# Antibody Fv design against a bacterial DUF1330 domain-containing protein

Target sequence: MLLGCLTSIFEVIHISIKTEKNLEETKKVPKGYWINHVEEIIDQEAFNRYVTKVNALIERGEFKMIAIGPVAKTQIGAKDMQFAAVAEFETFEKAMSFKSHPDYIDALNELGADEIMSVKRTSCVVSG

Starting Fv, numbered sequentially along each chain: VH: EVQLQQSGAELVKAGASVKLSCPASGLSITTSQSHWVKQRPEQGLEWIGRIYPRAGRIKFDPKFQGKATITADTSSNTAYLQLSSLTSEDTAVYYCARQRGFGIAYWGQGTTLTVSS VL: DIQMTQSSSSFSVSLGDRVTITCKATEDIHKFLAWYQQKPGSAPRLLISGFNLLQTGVPSRFSGSGSGKDYTLSITSLQTEDVATYYCQQFSSAVRTFGGGTKLEIK

Structure prediction before any mutation:
């Protein structure tokens, strides 16, 4: 299991959205989500270039940020995460495949061959 | 809780050198960027430079090349600023600060340096 | 080096005012800008990073906006505790630079 994947958050989101209307919508293609936490920015300038390219993807509508910002409080866990972001994709299949998208790979290349030299973070994908 | 406790005020003669210290707790110097910022009386903030021990990177504003030296001691979790060939223009408050995420979030209380002739 | 200009060094403001503080860079800084608040005798306090992301504990009456070379800090419904000097800072370059500061005074 990937570090930073929060199963309990998934259950809370699922419960709060459930309605009779949501049951009627179960026939639609589910959305997908990237849940990201940043522990440490090691190479700020590389990370800035990565973020610039990611922002261009958001601006053209590839996905949207539905929650993003500095971590206000670590409630449970050993890691003191500094920043978190939740990205929403129109489909779960897009969320599952987007890490392989050529334009996202172009952004990842800014972080170098071994990303841990630039940023220490976790990311996981969940279905809506 | 992150706390930066800067060394006390200094009165130093022109021409001498001084080394200011900034021990911290709650945040490791090896996994954060340590910044130094100068503020002359009733003036704005001037970024001096930073050190990031994990990345092996030190960077200075060109104005401070040759004036300032920034070092870190991982065993004491302490950042240092050394200023050489002091003049009256070096009279200021010097802040240390730490950054791990976006922006410089953790600041010391400042050390007042007075340079006398 | 990227220079940051805050065109106004001070504003006289009234409680409850909407205040806008501007900051201009000499080149595109791609939204890598932070805002700091400083009160007399105190260290700077980070308010906003990434041009518009509020730090924990910063009141929602503060907001940031901008792109390219031009950025603003807005305070809606000014409070007495907002009387301070405000600095922008770019972190697009490895050499960080601050703006000259904008001091708010109630009169």
């Amino acid at each position: 299991m990937l570090l930073g994947c929060l199963t309990s958050i998934f259950e809370v989101i699922h419960i709060s959205i459930k309605t009779e209307k949501n049951l009627e919508e179960t026939k639609k293609v589910p959305k997908g989500y990237w849940i990201n936490h940043v522990e440490e920015i090691i190479d700020q300038e590389a990370f800035n270039r990565y973020v610039t390219k990611v922002n261009a993807l958001i601006e053209r509508g590839e996905f949207k940020m539905i929650a993003i910002g500095p971590v206000a409080k670590t409630q449970i866990g050993a890691k003191d995460m500094q920043f978190a972001a939740v990205a929403e994709f129109e489909t779960f299949e897009k969320a599952m495949s987007f890490k392989s998208h050529p334009d996202y790979i172009d952004a990842l290349n800014e972080l170098g061959a071994d990303e841990i030299m630039s940023v220490k973070r976790t990311s996981c994908v969940v279905s809506g | 809780e992150v706390q930066l406790q800067q060394s006390g005020a200094e009165l130093v003669k022109a021409g001498a050198s001084v080394k200011l210290s900034c021990p911290a707790s709650g945040l490791s110097i090896t996994t954060s960027q340590s910044h130094w910022v100068k503020q002359r009386p009733e003036q704005g903030l001037e970024w001096i430079g930073r050190i990031y021990p994990r990345a092996g990177r030190i960077k200075f504003d060109p104005k401070f090349q040759g004036k300032a030296t920034i070092t870190a001691d991982t065993s004491s979790n302490t950042a240092y600023l050394q200023l050489s060939s002091l003049t009256s223009e070096d009279t200021a408050v010097y802040y240390c600060a730490r950054q791990r995420g976006f922006g410089i979030a953790y600041w010391g209380q400042g050390t007042t340096l007075t340079v006398s002739s | 080096d990227i220079q940051m200009t805050q065109s106004s060094s001070s504003f006289s403001v009234s409680l409850g005012d909407r205040v806008t503080i501007t900051c201009k860079a000499t080149e595109d800084i791609h939204k890598f800008l932070a805002w700091y608040q400083q009160k007399p005798g105190s260290a700077p306090r980070l308010l906003i990073s990434g041009f518009n992301l509020l730090q924990t504990g910063v009141p929602s009456r503060f907001s940031g906006s901008g792109s390219g070379k031009d950025y603003t800090l807005s305070i809606t419904s000014l409070q007495t505790e907002d009387v301070a000097t405000y600095y922008c800072q770019q972190f697009s370059s490895a050499v960080r630079t601050f703006g000259g500061g904008t001091k708010l005074e109630i009169k």

All structures here are models, and the effects on binding are computed estimates that no experiment has tested.

## CDR-L3 and CDR-H3

Light-chain Ser92→Trp, in CDR-L3, is a large predicted loss. The serine only grazes Glu45 and Asn48 on a target helix, and with tryptophan the model finds no reliable placement for the Fv. A bulky indole probably lacks room so close to the helix.

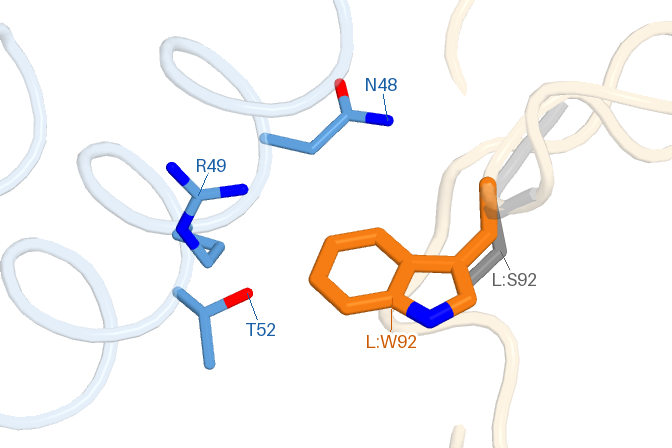
Light-chain Ser92→Trp overlaid on the parent pose near target Asn48, Arg49 and Thr52, with the old side chain gray, the new one orange and target residues blue. Only one of the repeated predictions is pictured each time, with dashes for its possible hydrogen bonds; the text follows the consensus of the predictions, so the two can differ.

Heavy-chain Phe102→Trp, in CDR-H3, ranks about the same as the parent sequence. Phenylalanine rests against a hydrophobic patch formed by target Ile41, Phe47 and Phe83. Tryptophan keeps these contacts and also reaches target Val51. The patch seems to accept either aromatic, but the extra reach brings no clear benefit, so phenylalanine stays.

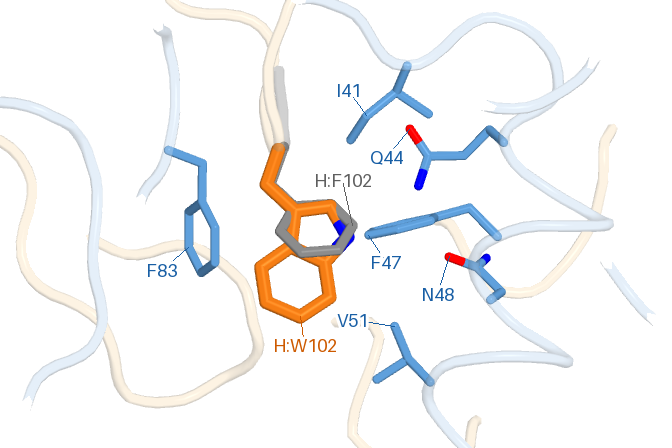
Heavy-chain Phe102→Trp among target Ile41, Phe47, Val51 and Phe83.

With heavy-chain Arg100→Tyr, in the same loop, the Fv is much less likely to bind, by the model. Arginine forms a salt bridge with target Glu39 and lies against target Gln82, whereas the tyrosine variant has no dependable docked structure. Losing the positive charge beside an acidic surface is a plausible cause, though a rigid ring may also fit poorly where a flexible chain sat.

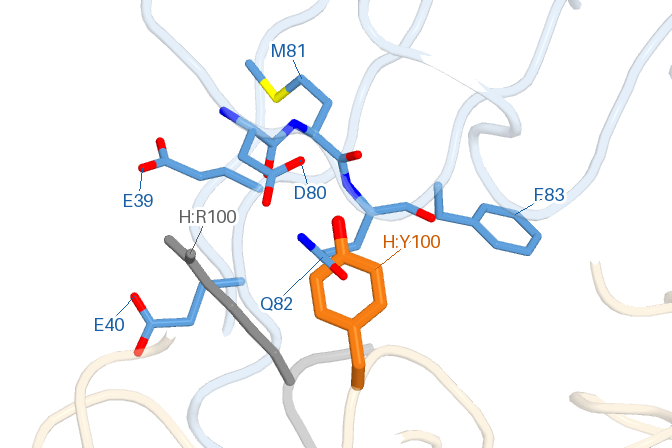
Heavy-chain Arg100→Tyr superimposed on the parent pose, with target Glu39, Glu40, Asp80 and Gln82.

Next door, heavy-chain Gly101→Arg ranks far worse. Glycine makes only light contact with target Ile41, Gln44 and Gln82, and once it becomes arginine the model cannot settle on a complex. The loop may need the close approach or the backbone flexibility that glycine allows.

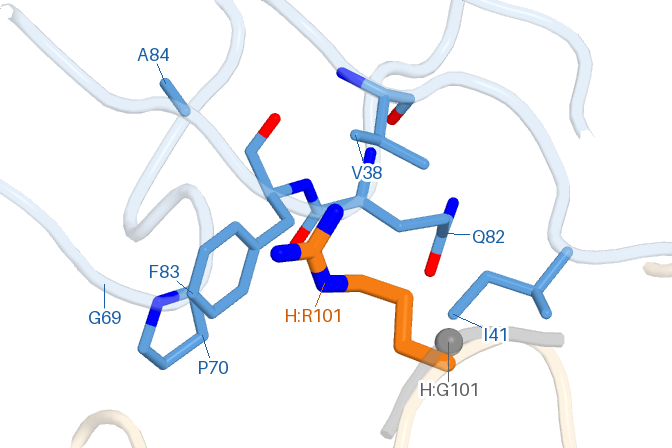
Heavy-chain Gly101→Arg placed on the parent pose among target Val38, Ile41, Pro70, Gln82 and Phe83.

## CDR-H2 and CDR-L1

Heavy-chain Arg57→Lys, in CDR-H2, is predicted to bind better and enters the parent sequence. Arginine both presses against target Asp43 and forms a salt bridge with it, while lysine keeps just the salt bridge. Its compact charged tip may pair with this loop aspartate more comfortably than the broad guanidinium group, although the contacts alone do not explain the gain.

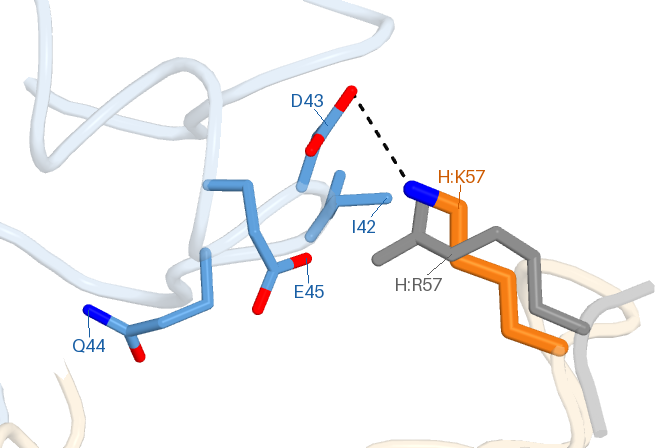
Heavy-chain Arg57→Lys beside target Ile42, Asp43, Gln44 and Glu45.

A large predicted loss follows from light-chain Phe32→Arg in CDR-L1. The phenyl ring covers Asn48 and Val51 on the target helix, and the arginine variant yields no trustworthy binding arrangement. A charged, flexible side chain is probably a poor replacement for a flat, nonpolar face against valine.

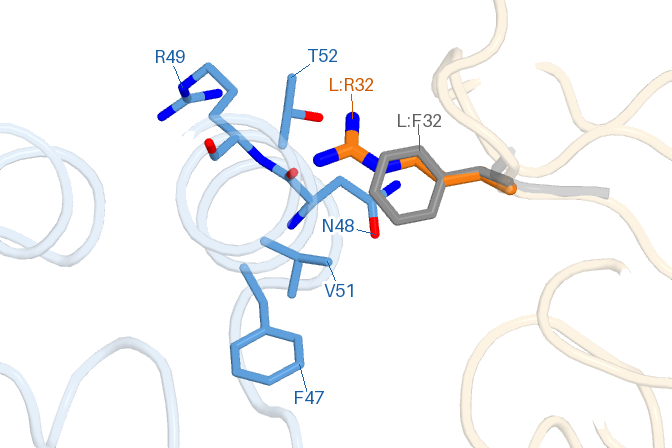
Light-chain Phe32→Arg overlaid on the parent pose along target Phe47, Asn48, Arg49, Val51 and Thr52.

Heavy-chain Tyr52→Asn, in CDR-H2, leaves the ranking essentially unchanged. Tyrosine hydrogen-bonds to target Glu40 and lies across Glu40, Ile41 and Ile42, while the shorter asparagine bonds to the backbone of target Ile42.

Other contacts shift too. Heavy-chain Arg100 gains a salt bridge to target Glu39 and hydrogen bonds to the target backbone at Glu39 and Ile41. Meanwhile, heavy-chain Thr31 and Arg54 stop packing against target Glu40, and heavy-chain Gly101 loses its backbone hydrogen bond to target Gln82. These changes appear to cancel, and the parent sequence keeps tyrosine.

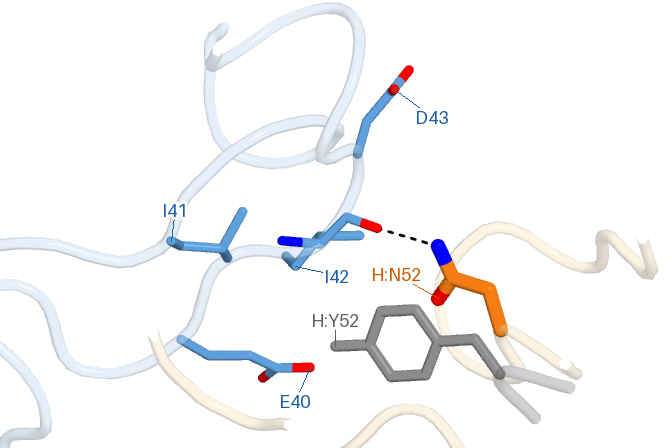
Heavy-chain Tyr52→Asn next to target Glu40, Ile41, Ile42 and Asp43.

## Around target Pro70 and Phe83

Light-chain Leu53→Phe, in CDR-L2, is a predicted gain and is carried forward. Leucine touches only target Phe83. Phenylalanine retains that contact and spreads onto the target strand at Ile68, Gly69 and Pro70. A broad ring likely suits this nonpolar surface, where glycine lets it approach the backbone.

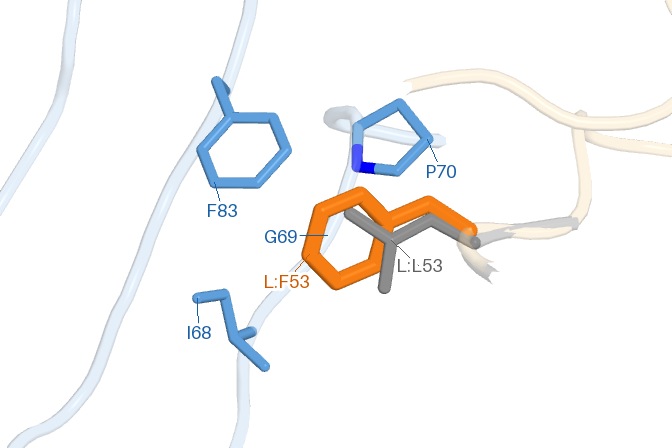
Light-chain Leu53→Phe with target Ile68, Gly69, Pro70 and Phe83.

Heavy-chain Gly101→Asp, in CDR-H3, makes the Fv less likely to bind, by the model. In the current parent sequence, the glycine backbone hydrogen-bonds to target Gln82. Aspartate loses this bond and merely brushes target Ile41, Gln44, Pro70 and Gln82. Since arginine also fares badly here, the difficulty probably lies in accommodating a side chain or burying a charge of either sign.

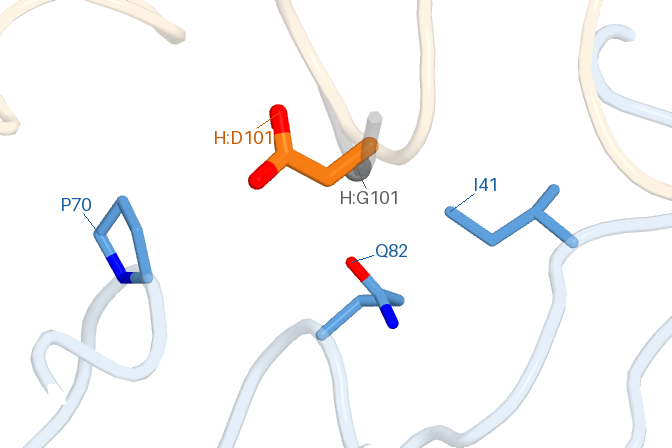
Heavy-chain Gly101→Asp near target Ile41, Pro70 and Gln82.

Back in CDR-L2, light-chain Phe53→Met ranks worse. Methionine still meets target Ile68 and Phe83 but gives up Gly69 and Pro70. Together with the leucine result, this suggests that an aliphatic side chain cannot cover the patch as well as a ring.

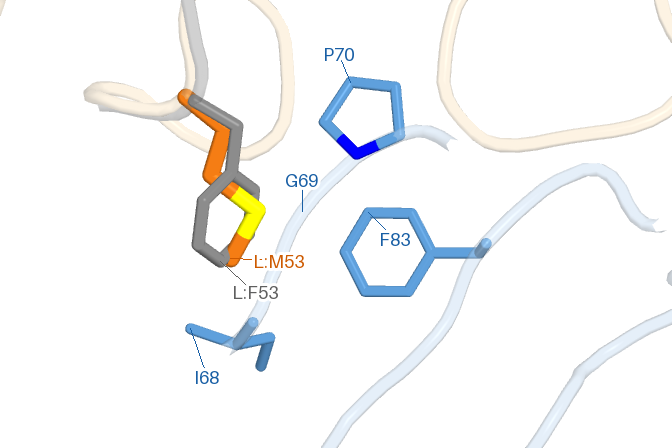
Light-chain Phe53→Met facing target Ile68, Gly69, Pro70 and Phe83.

The light-chain Phe53→Trp variant is predicted to bind about as well as the parent sequence. Both side chains contact target Ile68, Gly69, Pro70 and Phe83. Phenylalanine apparently covers the available surface already, and it is retained.

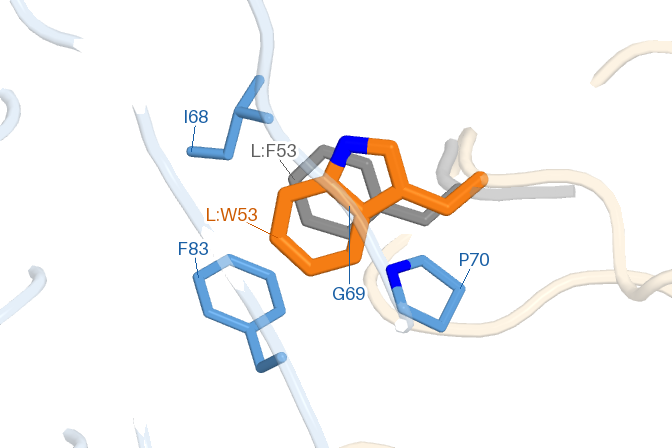
Light-chain Phe53→Trp alongside target Ile68, Gly69, Pro70 and Phe83.

## Along the target from Ile42 to Thr52

Light-chain Arg96→Tyr, in CDR-L3, ranks better, and this variant becomes the parent sequence. Arginine forms a salt bridge with target Glu45, while tyrosine only skims target Gln44 and Glu45. Heavy-chain Phe102 also loses its contact with target Ile41. The contacts therefore do not account for the gain. One possibility is that partly burying the arginine costs more than its salt bridge returns.

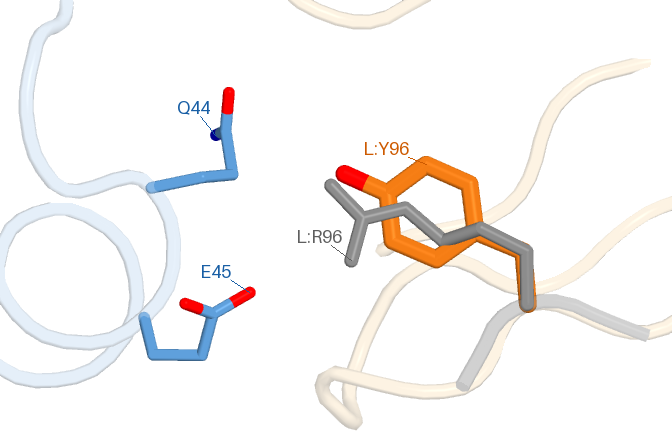
Light-chain Arg96→Tyr near target Gln44 and Glu45.

Heavy-chain Ala55→Ser, in CDR-H2, brings a predicted loss. Alanine lightly touches target Ile42, but serine holds no consistent contact. Heavy-chain Tyr52 trades its hydrogen bond and packing with target Glu40 for contact with target Asp43 and a bond to the target Gln44 backbone. Heavy-chain Thr31 also loses touch with target Glu40. Adding a hydroxyl beside the nonpolar isoleucine may shift how the loop sits.

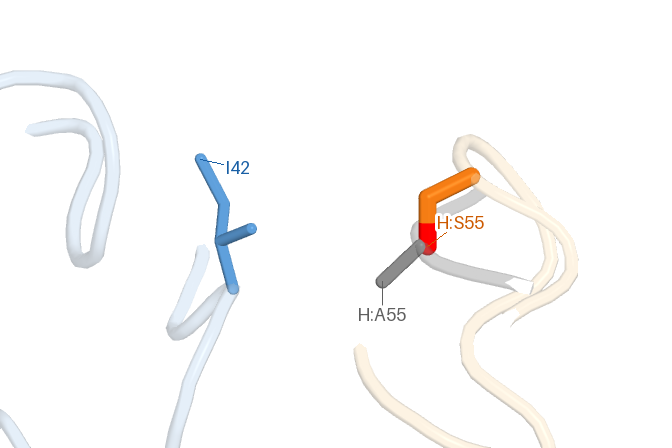
Heavy-chain Ala55→Ser beside target Ile42.

Predicted binding changes little with light-chain His30→Gln in CDR-L1. Both residues lean on target Thr52, and glutamine adds a hydrogen bond to it. Such a bond may do little more than replace one with water. Histidine stays in the parent sequence.

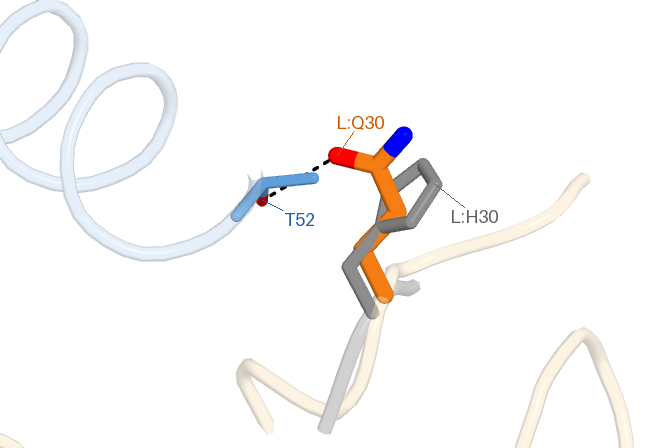
Light-chain His30→Gln next to target Thr52.

Light-chain Ser93→Pro, in CDR-L3, is predicted to bind worse. Either residue has only marginal contact with target Glu45, so the contacts offer no explanation. Proline restricts the backbone and removes its amide hydrogen, which could disturb the loop's shape.

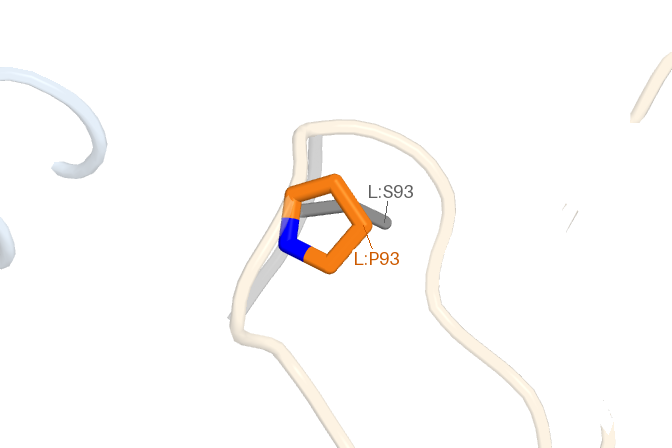
Light-chain Ser93→Pro, with no target residue near enough to be shown.

## The whole interface

The best design combines heavy-chain Arg57→Lys with light-chain Leu53→Phe/Arg96→Tyr. It ranks far better than the starting Fv, and its interface is modeled with confidence.

Final sequence: VH: EVQLQQSGAELVKAGASVKLSCPASGLSITTSQSHWVKQRPEQGLEWIGRIYPRAGKIKFDPKFQGKATITADTSSNTAYLQLSSLTSEDTAVYYCARQRGFGIAYWGQGTTLTVSS VL: DIQMTQSSSSFSVSLGDRVTITCKATEDIHKFLAWYQQKPGSAPRLLISGFNFLQTGVPSRFSGSGSGKDYTLSITSLQTEDVATYYCQQFSSAVYTFGGGTKLEIK

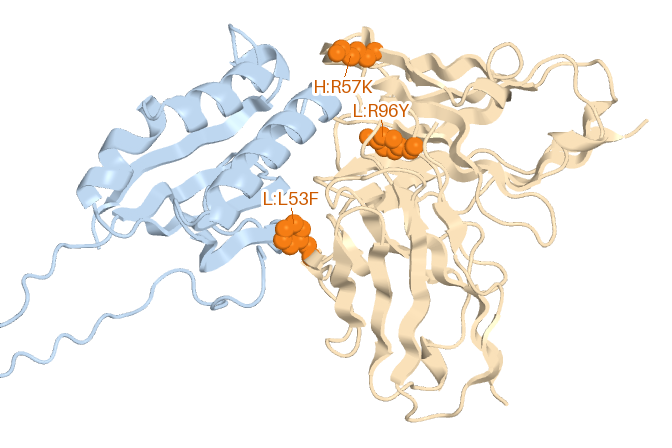
The final complex, with the target pale blue, the Fv pale orange, and heavy-chain Lys57 and light-chain Phe53 and Tyr96 as orange spheres.

The predictions favor aromatic rings over the target's nonpolar surfaces. Light-chain position 53 does best with phenylalanine or tryptophan across target Ile68, Gly69, Pro70 and Phe83. Heavy-chain position 102 accepts either ring against target Phe47 and Phe83, and light-chain Phe32 covers target Asn48 and Val51.

Positive heavy-chain residues meet the target's acidic side chains. In the final model, heavy-chain Arg50, Arg54, Lys57 and Arg100 pair with target Glu45, Glu40, Asp43 and Asp80, respectively, although Arg50 and Arg54 are not probed by any substitution. Lysine is favored over arginine at heavy-chain 57, and tyrosine over arginine at light-chain 96, so a salt bridge is not always worth keeping.

The model also favors keeping heavy-chain Gly101 and Ala55 and light-chain Ser92 and Ser93, all small residues. On the heavy chain, it disfavors a charged side chain at 101, tyrosine at 100 and serine at 55. On the light chain, it disfavors arginine at 32, leucine or methionine at 53, tryptophan at 92 and proline at 93.